The target is a levanase from Bacillota: MPKGVKMEKYRPKIHFSAEDYIINDPNGLVYYKGEYHLFHQYNINEQIYWGHAVSKDLVRWKRLPKAIAPDKIGQIWSGSAVVDEENQRMVAFFTYSEHETKRQSQGVAFSYDKGRTWEKYSGNPILTDSREDFRDPKVFRYEEKWVMILSGGDCVLLYESKDLIHWNQISSFKGNQESHTGV

The starting design is a 92-residue minibinder: HHDDDWDYRVITVTRTPDGRLRVDINHYSADGDRRNLVIEFFARNRDRNSPESIARALIDFIFGDDFEVLGIRRDDPDGDRVTAYLRRRRRR

The predicted pose of the binder on its target:
């Protein structure tokens, strides 16, 4: 007797096909004011930036212009975006890879038009560190504050903020540390 | 005083196939409200940033304020999924 049971085991991948693009890590999916937003890195001619698409139904996608492009500080690596309901804006956090030094720092940009245009914060980078790996900011709202989880290579870094711009480190930790004497 | 009104929080940390950590935080208030938060992030160095160590750190620094930890359980033999159970007395 043949095994006739088929189970749907895959969800369709969401792809943005382009001849000159390399699609790397997705920068997350954000829902805001009736739209789903998808951001991800593109590498075009040695420039790395965030690409952007929107959908009302997660099936049909409209490509929008580049969301976050390289600037005088550096290339735009992975991060995350949040909805700041209090200020009626979208906020994107991303890692700079600095052009000359390749050092990593964190930047922020704002959109007041549902992600159609983005303004980088003039005080970028908002976070710097001497670590070789200092990247991949994940920001989320928790109670009355914002939390950022950031990779420091062999450790995880935790920051908190009330305004999405000024961040205070609250911890650094290594998972299998036998001693808990560090902060 | 006898008071059985408790809020509960269940925190599950899972390593995804692509090496990220997924954190599911489920909050159950004594009033019957339920809230859920899902976070995924990279925690490089799999050996040092295990689901259990991440769960303990997140409880200590973010999600466990005012909660007592009832237990942390490995959900599989390899430690790729852990579940932490927390409670606090109902806020008034």

The site lies across several target strands, where Phe140, Tyr142, Val147, Ile149, Leu158 and Phe173 form a largely hydrophobic surface bordered by polar and charged loops. The binder meets it mainly with its third strand, its helix and the adjoining loops. All structures and outcomes here come from computational predictions of the interface, and none is measured.

## Round 1: Glu40

Binder glutamate 40, which only grazes target Lys138 from the third strand, changes to glutamine. Once this mutation is introduced, the predicted interaction weakens. The variant cannot be placed reliably, so contacts offer no explanation. The starting design remains the current lead.

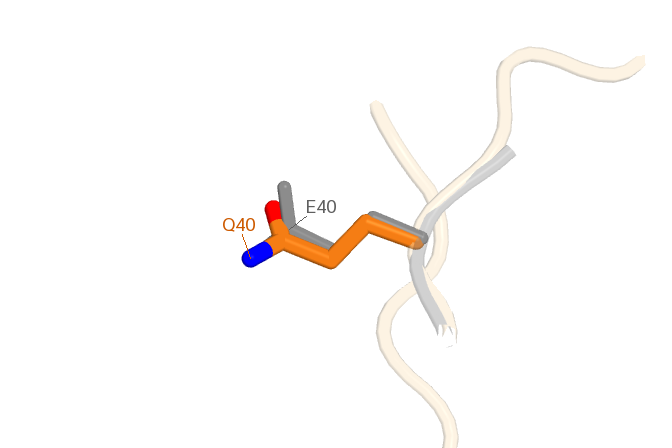
Glutamate 40 (gray) to glutamine (orange) on the earlier pose, with no target residue (blue in close-ups) near enough to draw. Dashes in these pictures mark polar contacts in a single prediction; the text counts only contacts that most of the models share.

## Round 2: Glu40

The same glutamate 40, at the fringe of target Lys138, changes to arginine. Introducing it is expected to lower binding, and the pose is again uncertain. Both replacements remove a negative charge, which may matter despite the scant direct contact. Glutamate stays.

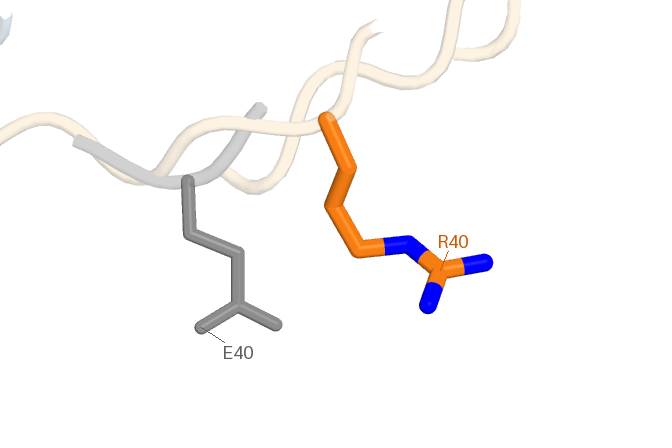
Glutamate 40 to arginine on the earlier pose, with no target residue in range.

## Round 3: Ala43

Binder alanine 43, a loop residue just brushing target Val156, changes to leucine. The predicted interface is far better than that of the current lead, and the mutation is kept.

Leu43 rests against target Ser151, Cys155 and Val156, probably filling space that a methyl group leaves empty. The binder shifts: its Arg20 forms a salt bridge with target Asp136, its Val38 makes a backbone hydrogen bond to target Lys138, and its Phe41 trades target Lys138 for Val156. Binder Ile39 leaves target Phe140, while binder Arg44 escapes the like charge of target Arg135.

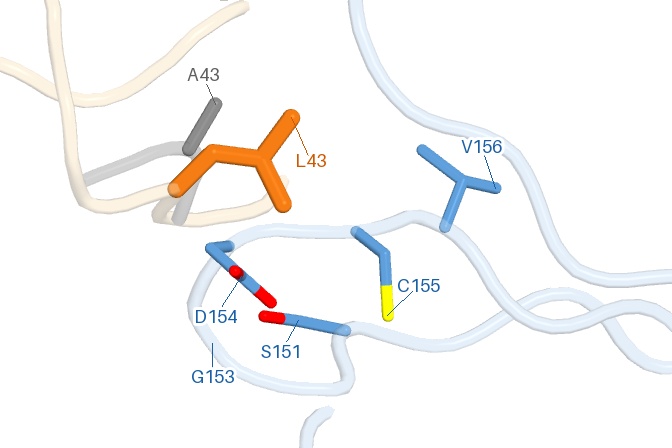
Alanine 43 to leucine on the new pose, beside target Ser151, Cys155 and Val156.

## Round 4: Leu58

Binder leucine 58, which lies against target Phe173 from the helix, changes to arginine. In the modelled complex, the variant binds far less favorably than the current lead and is dropped. No dependable pose emerges, but a charged group plausibly fits poorly in this hydrophobic contact.

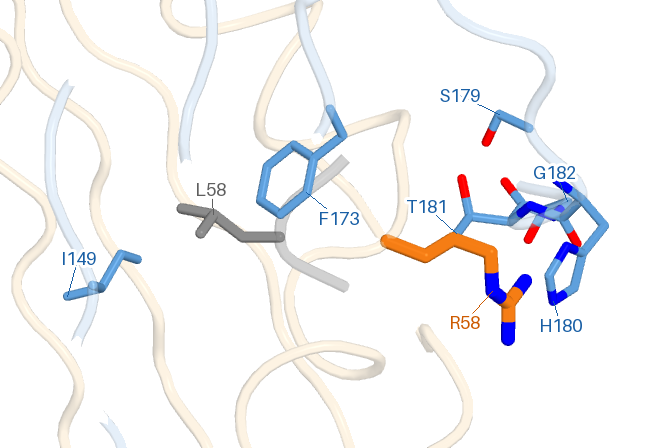
Leucine 58 to arginine on the earlier pose, near target Ile149, Phe173 and His180.

## Round 5: Arg48

Binder arginine 48 changes to leucine. This loop arginine touches target Lys174, Gly175 and Asn176 and hydrogen-bonds to the Gly175 backbone. The predicted effect on affinity is strongly detrimental, so arginine stays. The variant's placement is unresolved. The polar contact may be worth more than relief from the like charge of target Lys174.

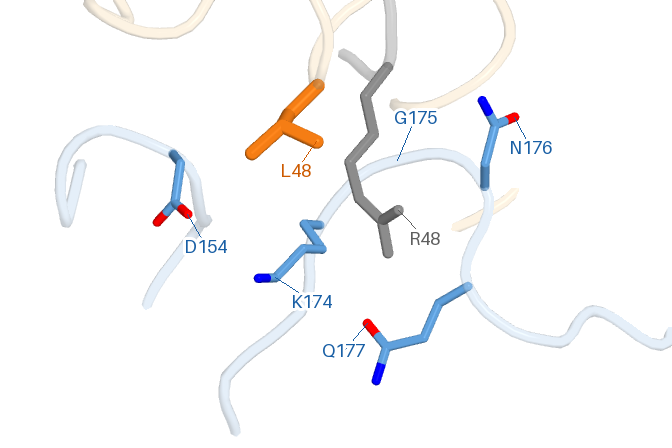
Arginine 48 to leucine on the earlier pose, near target Lys174, Gly175 and Asn176.

## Round 6: Leu37

Binder leucine 37, on the third strand against target Phe140, changes to glutamate. Once glutamate is introduced, the computed interaction weakens sharply, and the variant is set aside. It has no trustworthy pose. A carboxylate is probably costly to strip of water beside an aromatic ring.

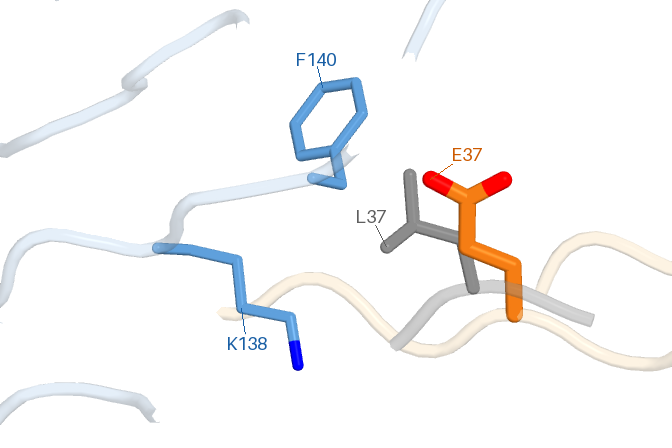
Leucine 37 to glutamate on the earlier pose, with target Lys138 and Phe140.

## Round 7: Ala57

Binder alanine 57, a helix residue touching target Phe173, changes to glycine. Introducing it is predicted to raise binding, and the variant becomes the current lead.

Gly57 hardly reaches target Phe173. The binder resettles, bringing its Phe63 onto target Ile149, while its Arg48 and Asp60 lose packing against target Lys174 and His180, respectively. Glycine usually destabilizes a helix, but removing the methyl group may let the neighbors seat better.

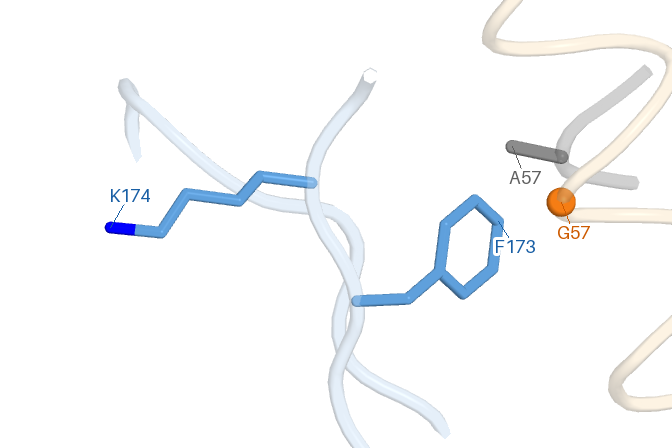
Alanine 57 to glycine, with target Phe173 and Lys174.

## Round 8: Ile39

Binder isoleucine 39, which meets target Lys138 and Ile149 from the third strand, changes to tryptophan. The predicted interface is far worse than that of the current lead, so isoleucine stays. The complex has no well-defined arrangement, perhaps because the indole is too bulky for this space.

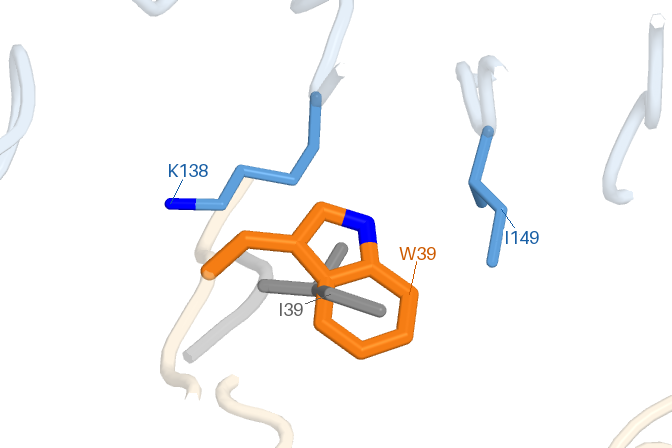
Isoleucine 39 to tryptophan on the earlier pose, with target Lys138 and Ile149.

## Round 9: Val38

Binder valine 38, a strand residue with a backbone hydrogen bond to target Lys138, changes to threonine. In the modelled complex, the variant binds about as favorably as the current lead. The bond persists, as seems reasonable for a main-chain contact and a similarly shaped side chain. Valine is retained.

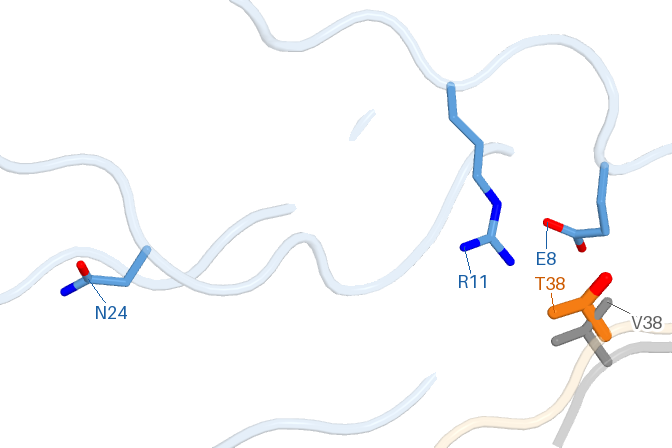
Valine 38 to threonine, with target Glu8, Arg11 and Asn24.

## Round 10: Glu52

Binder glutamate 52, on the helix near the like charge of target Glu178, changes to asparagine. The expected effect on affinity is strongly detrimental, and glutamate stays. The pose is uncertain, and the contacts do not explain the loss. Asparagine's poor helix propensity is one possibility.

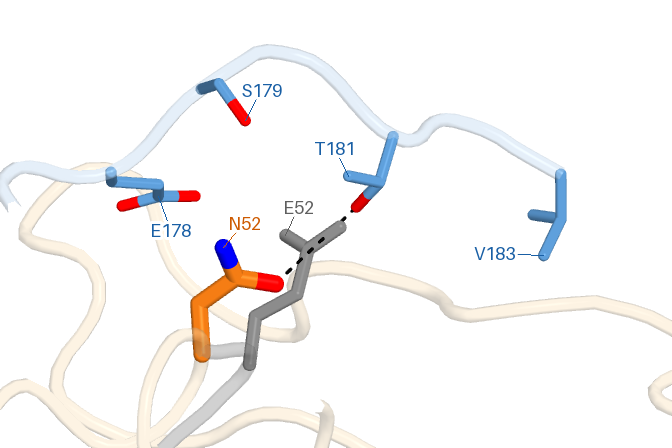
Glutamate 52 to asparagine, with target Glu178, Ser179, Thr181 and Val183.

## Round 11: Arg44

Binder arginine 44 changes to glycine. This loop arginine forms a salt bridge with target Asp133 and lies against target Gly153, sharing a backbone hydrogen bond with it. Once glycine is introduced, the predicted interaction weakens, so arginine stays.

Gly44 only skims target Ser151. The shifted binder gains some hydrophobic packing, but its Arg20 and Val38 lose their bonds to target Asp136 and Lys138. Arg44 probably anchors this side of the binder.

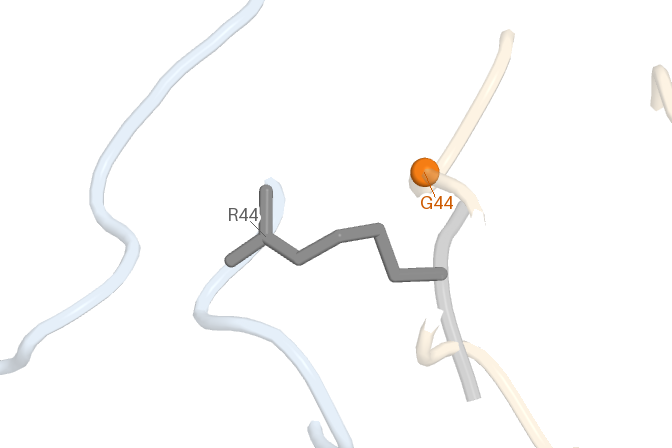
Arginine 44 to glycine on the new pose, with no target residue close enough to draw.

## Round 12: Leu37

Binder leucine 37, now touching target Lys138 and Phe140, changes to arginine. Introducing it is expected to lower binding greatly, and leucine stays. No reliable placement is found. Since both charges fare badly here, lost hydrophobic packing is a likelier cause than repulsion from target Lys138 alone.

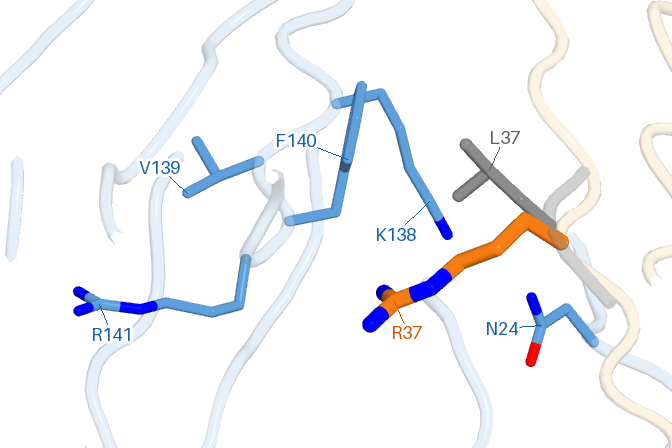
Leucine 37 to arginine on the earlier pose, near target Lys138, Phe140 and Arg141.

## Round 13: Phe61

Binder phenylalanine 61, on the helix against target Ser171 and Phe173, changes to histidine. The predicted interface is better than that of the current lead, and the mutation is carried forward. His61 keeps only the contact with target Phe173, so no new contact explains the gain. A smaller, more polar ring may suit this edge of the hydrophobic surface.

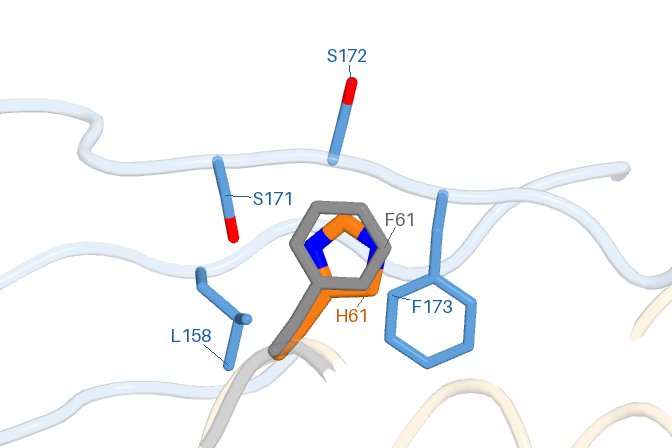
Phenylalanine 61 to histidine, with target Leu158, Ser171, Ser172 and Phe173.

## Round 14: Phe42

Binder phenylalanine 42, a loop residue with a backbone hydrogen bond to target Ser151, changes to glutamate. In the modelled complex, the variant binds about as favorably as the current lead and is not adopted.

Glu42 keeps that bond and adds a salt bridge to target Arg135. As the pose moves, binder His61 reaches target Ser171 and binder Phe63 leaves target Ile149, so gains and losses may cancel.

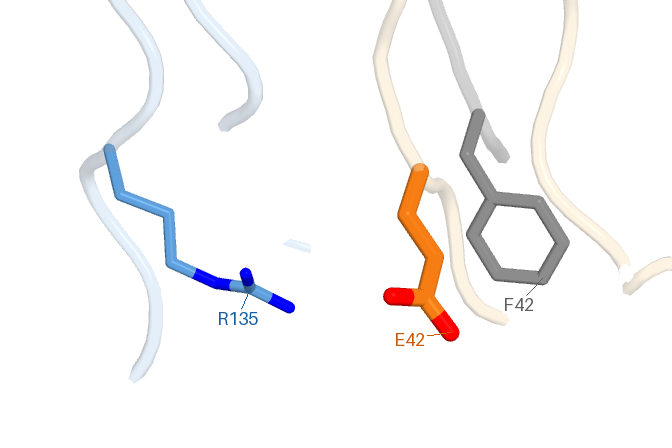
Phenylalanine 42 to glutamate, with target Arg135.

## Round 15: Arg9

Binder arginine 9, which hydrogen-bonds to target Tyr142 from the first strand, changes to isoleucine. The predicted effect on affinity is detrimental, so arginine stays.

Ile9 finds no lasting partner. The binder moves and gains contacts elsewhere, but its Ile62 loses a backbone bond to target Tyr142 and packing against Val147, and its Phe63 leaves target Phe140. Arg9 may help hold that binder loop in position.

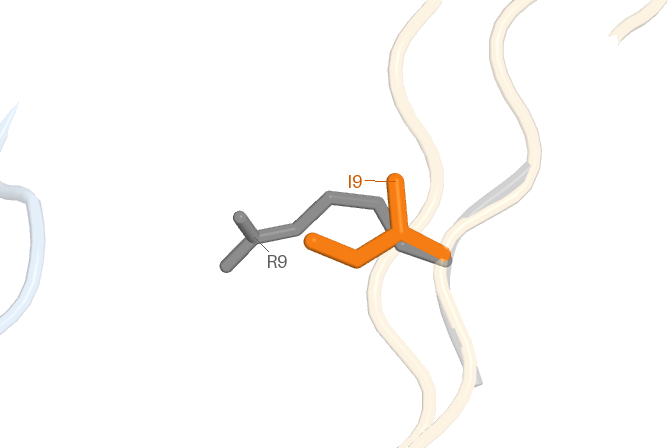
Arginine 9 to isoleucine on the new pose, with no target residue in range.

## Round 16: Arg22

Binder arginine 22, on the second strand with no persistent target contact, changes to asparagine. Once it is introduced, the computed interaction remains about as strong. Asn22 also lacks a steady partner, which likely explains the tolerance, although a shift brings binder Arg48 to target Asn176 and binder His61 to target Ser171. The current lead is unchanged.

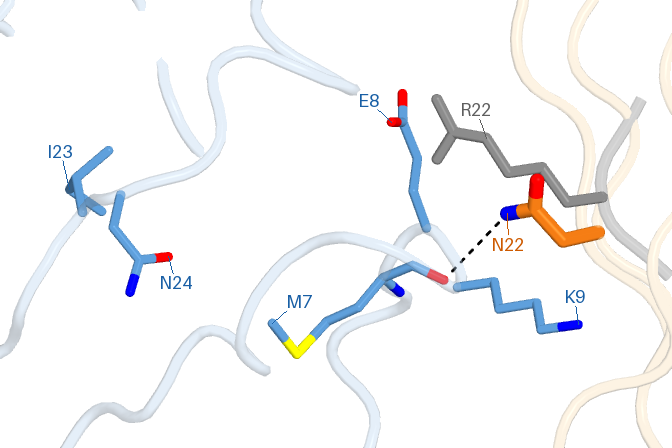
Arginine 22 to asparagine, near target Met7, Glu8, Lys9 and Asn24.

## Round 17: Phe63

Binder phenylalanine 63, a loop residue nestled against target Phe140, Tyr142 and Ile149, changes to isoleucine. Introducing it is predicted to lower binding, and phenylalanine stays. Ile63 scarcely reaches target Tyr142, and binder Ile62 loses target Phe140. The shorter side chain apparently cannot span the surface that the ring covers.

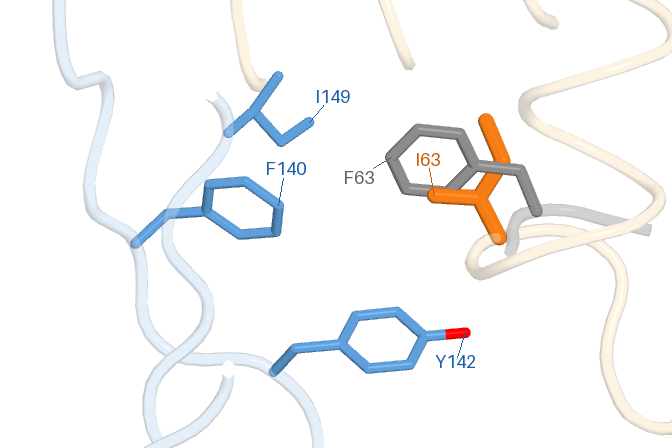
Phenylalanine 63 to isoleucine, with target Phe140, Tyr142 and Ile149.

## Round 18: Leu58

Binder leucine 58, still against target Phe173, changes to lysine. The predicted interface is far worse than that of the current lead, and the variant is dropped. Its pose cannot be established. As with arginine, burying a positive charge is the probable cost.

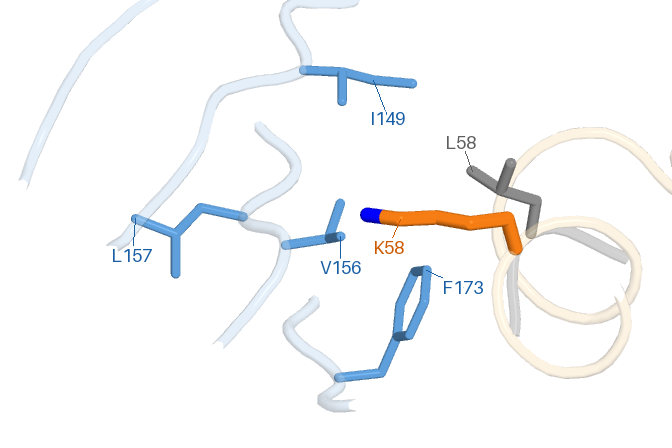
Leucine 58 to lysine on the earlier pose, near target Ile149, Val156 and Phe173.

## The resulting design

The best design combines alanine 43 to leucine, alanine 57 to glycine and phenylalanine 61 to histidine. Its interface is confidently modelled and predicted to be far better than the starting one.

Final sequence: HHDDDWDYRVITVTRTPDGRLRVDINHYSADGDRRNLVIEFFLRNRDRNSPESIARGLIDHIFGDDFEVLGIRRDDPDGDRVTAYLRRRRRR

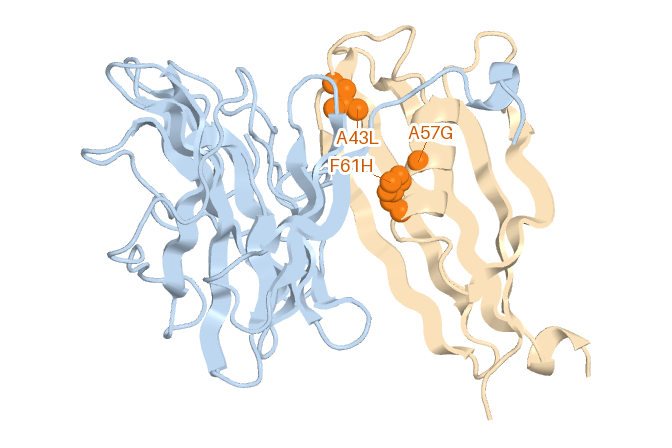
The final complex, with the target pale blue, the binder pale orange and the mutated side chains as orange spheres.

## What this target wants

The predictions favor well-fitted hydrophobic side chains on the binder: Leu43 against target Ser151, Cys155 and Val156, Leu37 against target Phe140, and Leu58 against target Phe173. They also favor an aromatic ring at binder position 63, which joins Ile62 in covering target Phe140 and Tyr142. Near target Phe173, the smaller glycine and histidine are preferred at binder positions 57 and 61.

Around this core, the predictions favor keeping binder Arg9 for target Tyr142, Arg44 for target Asp133 and Arg48 for target Gly175. Binder positions 22, 38 and 42, which make backbone contacts or no steady ones, each tolerate the one mutation tried.

The changes to avoid in the binder, by these predictions, are either charge at 37, positive charge at 58, tryptophan's bulk at 39, and loss of the glutamates at 40 and 52, even though their contacts make them look dispensable.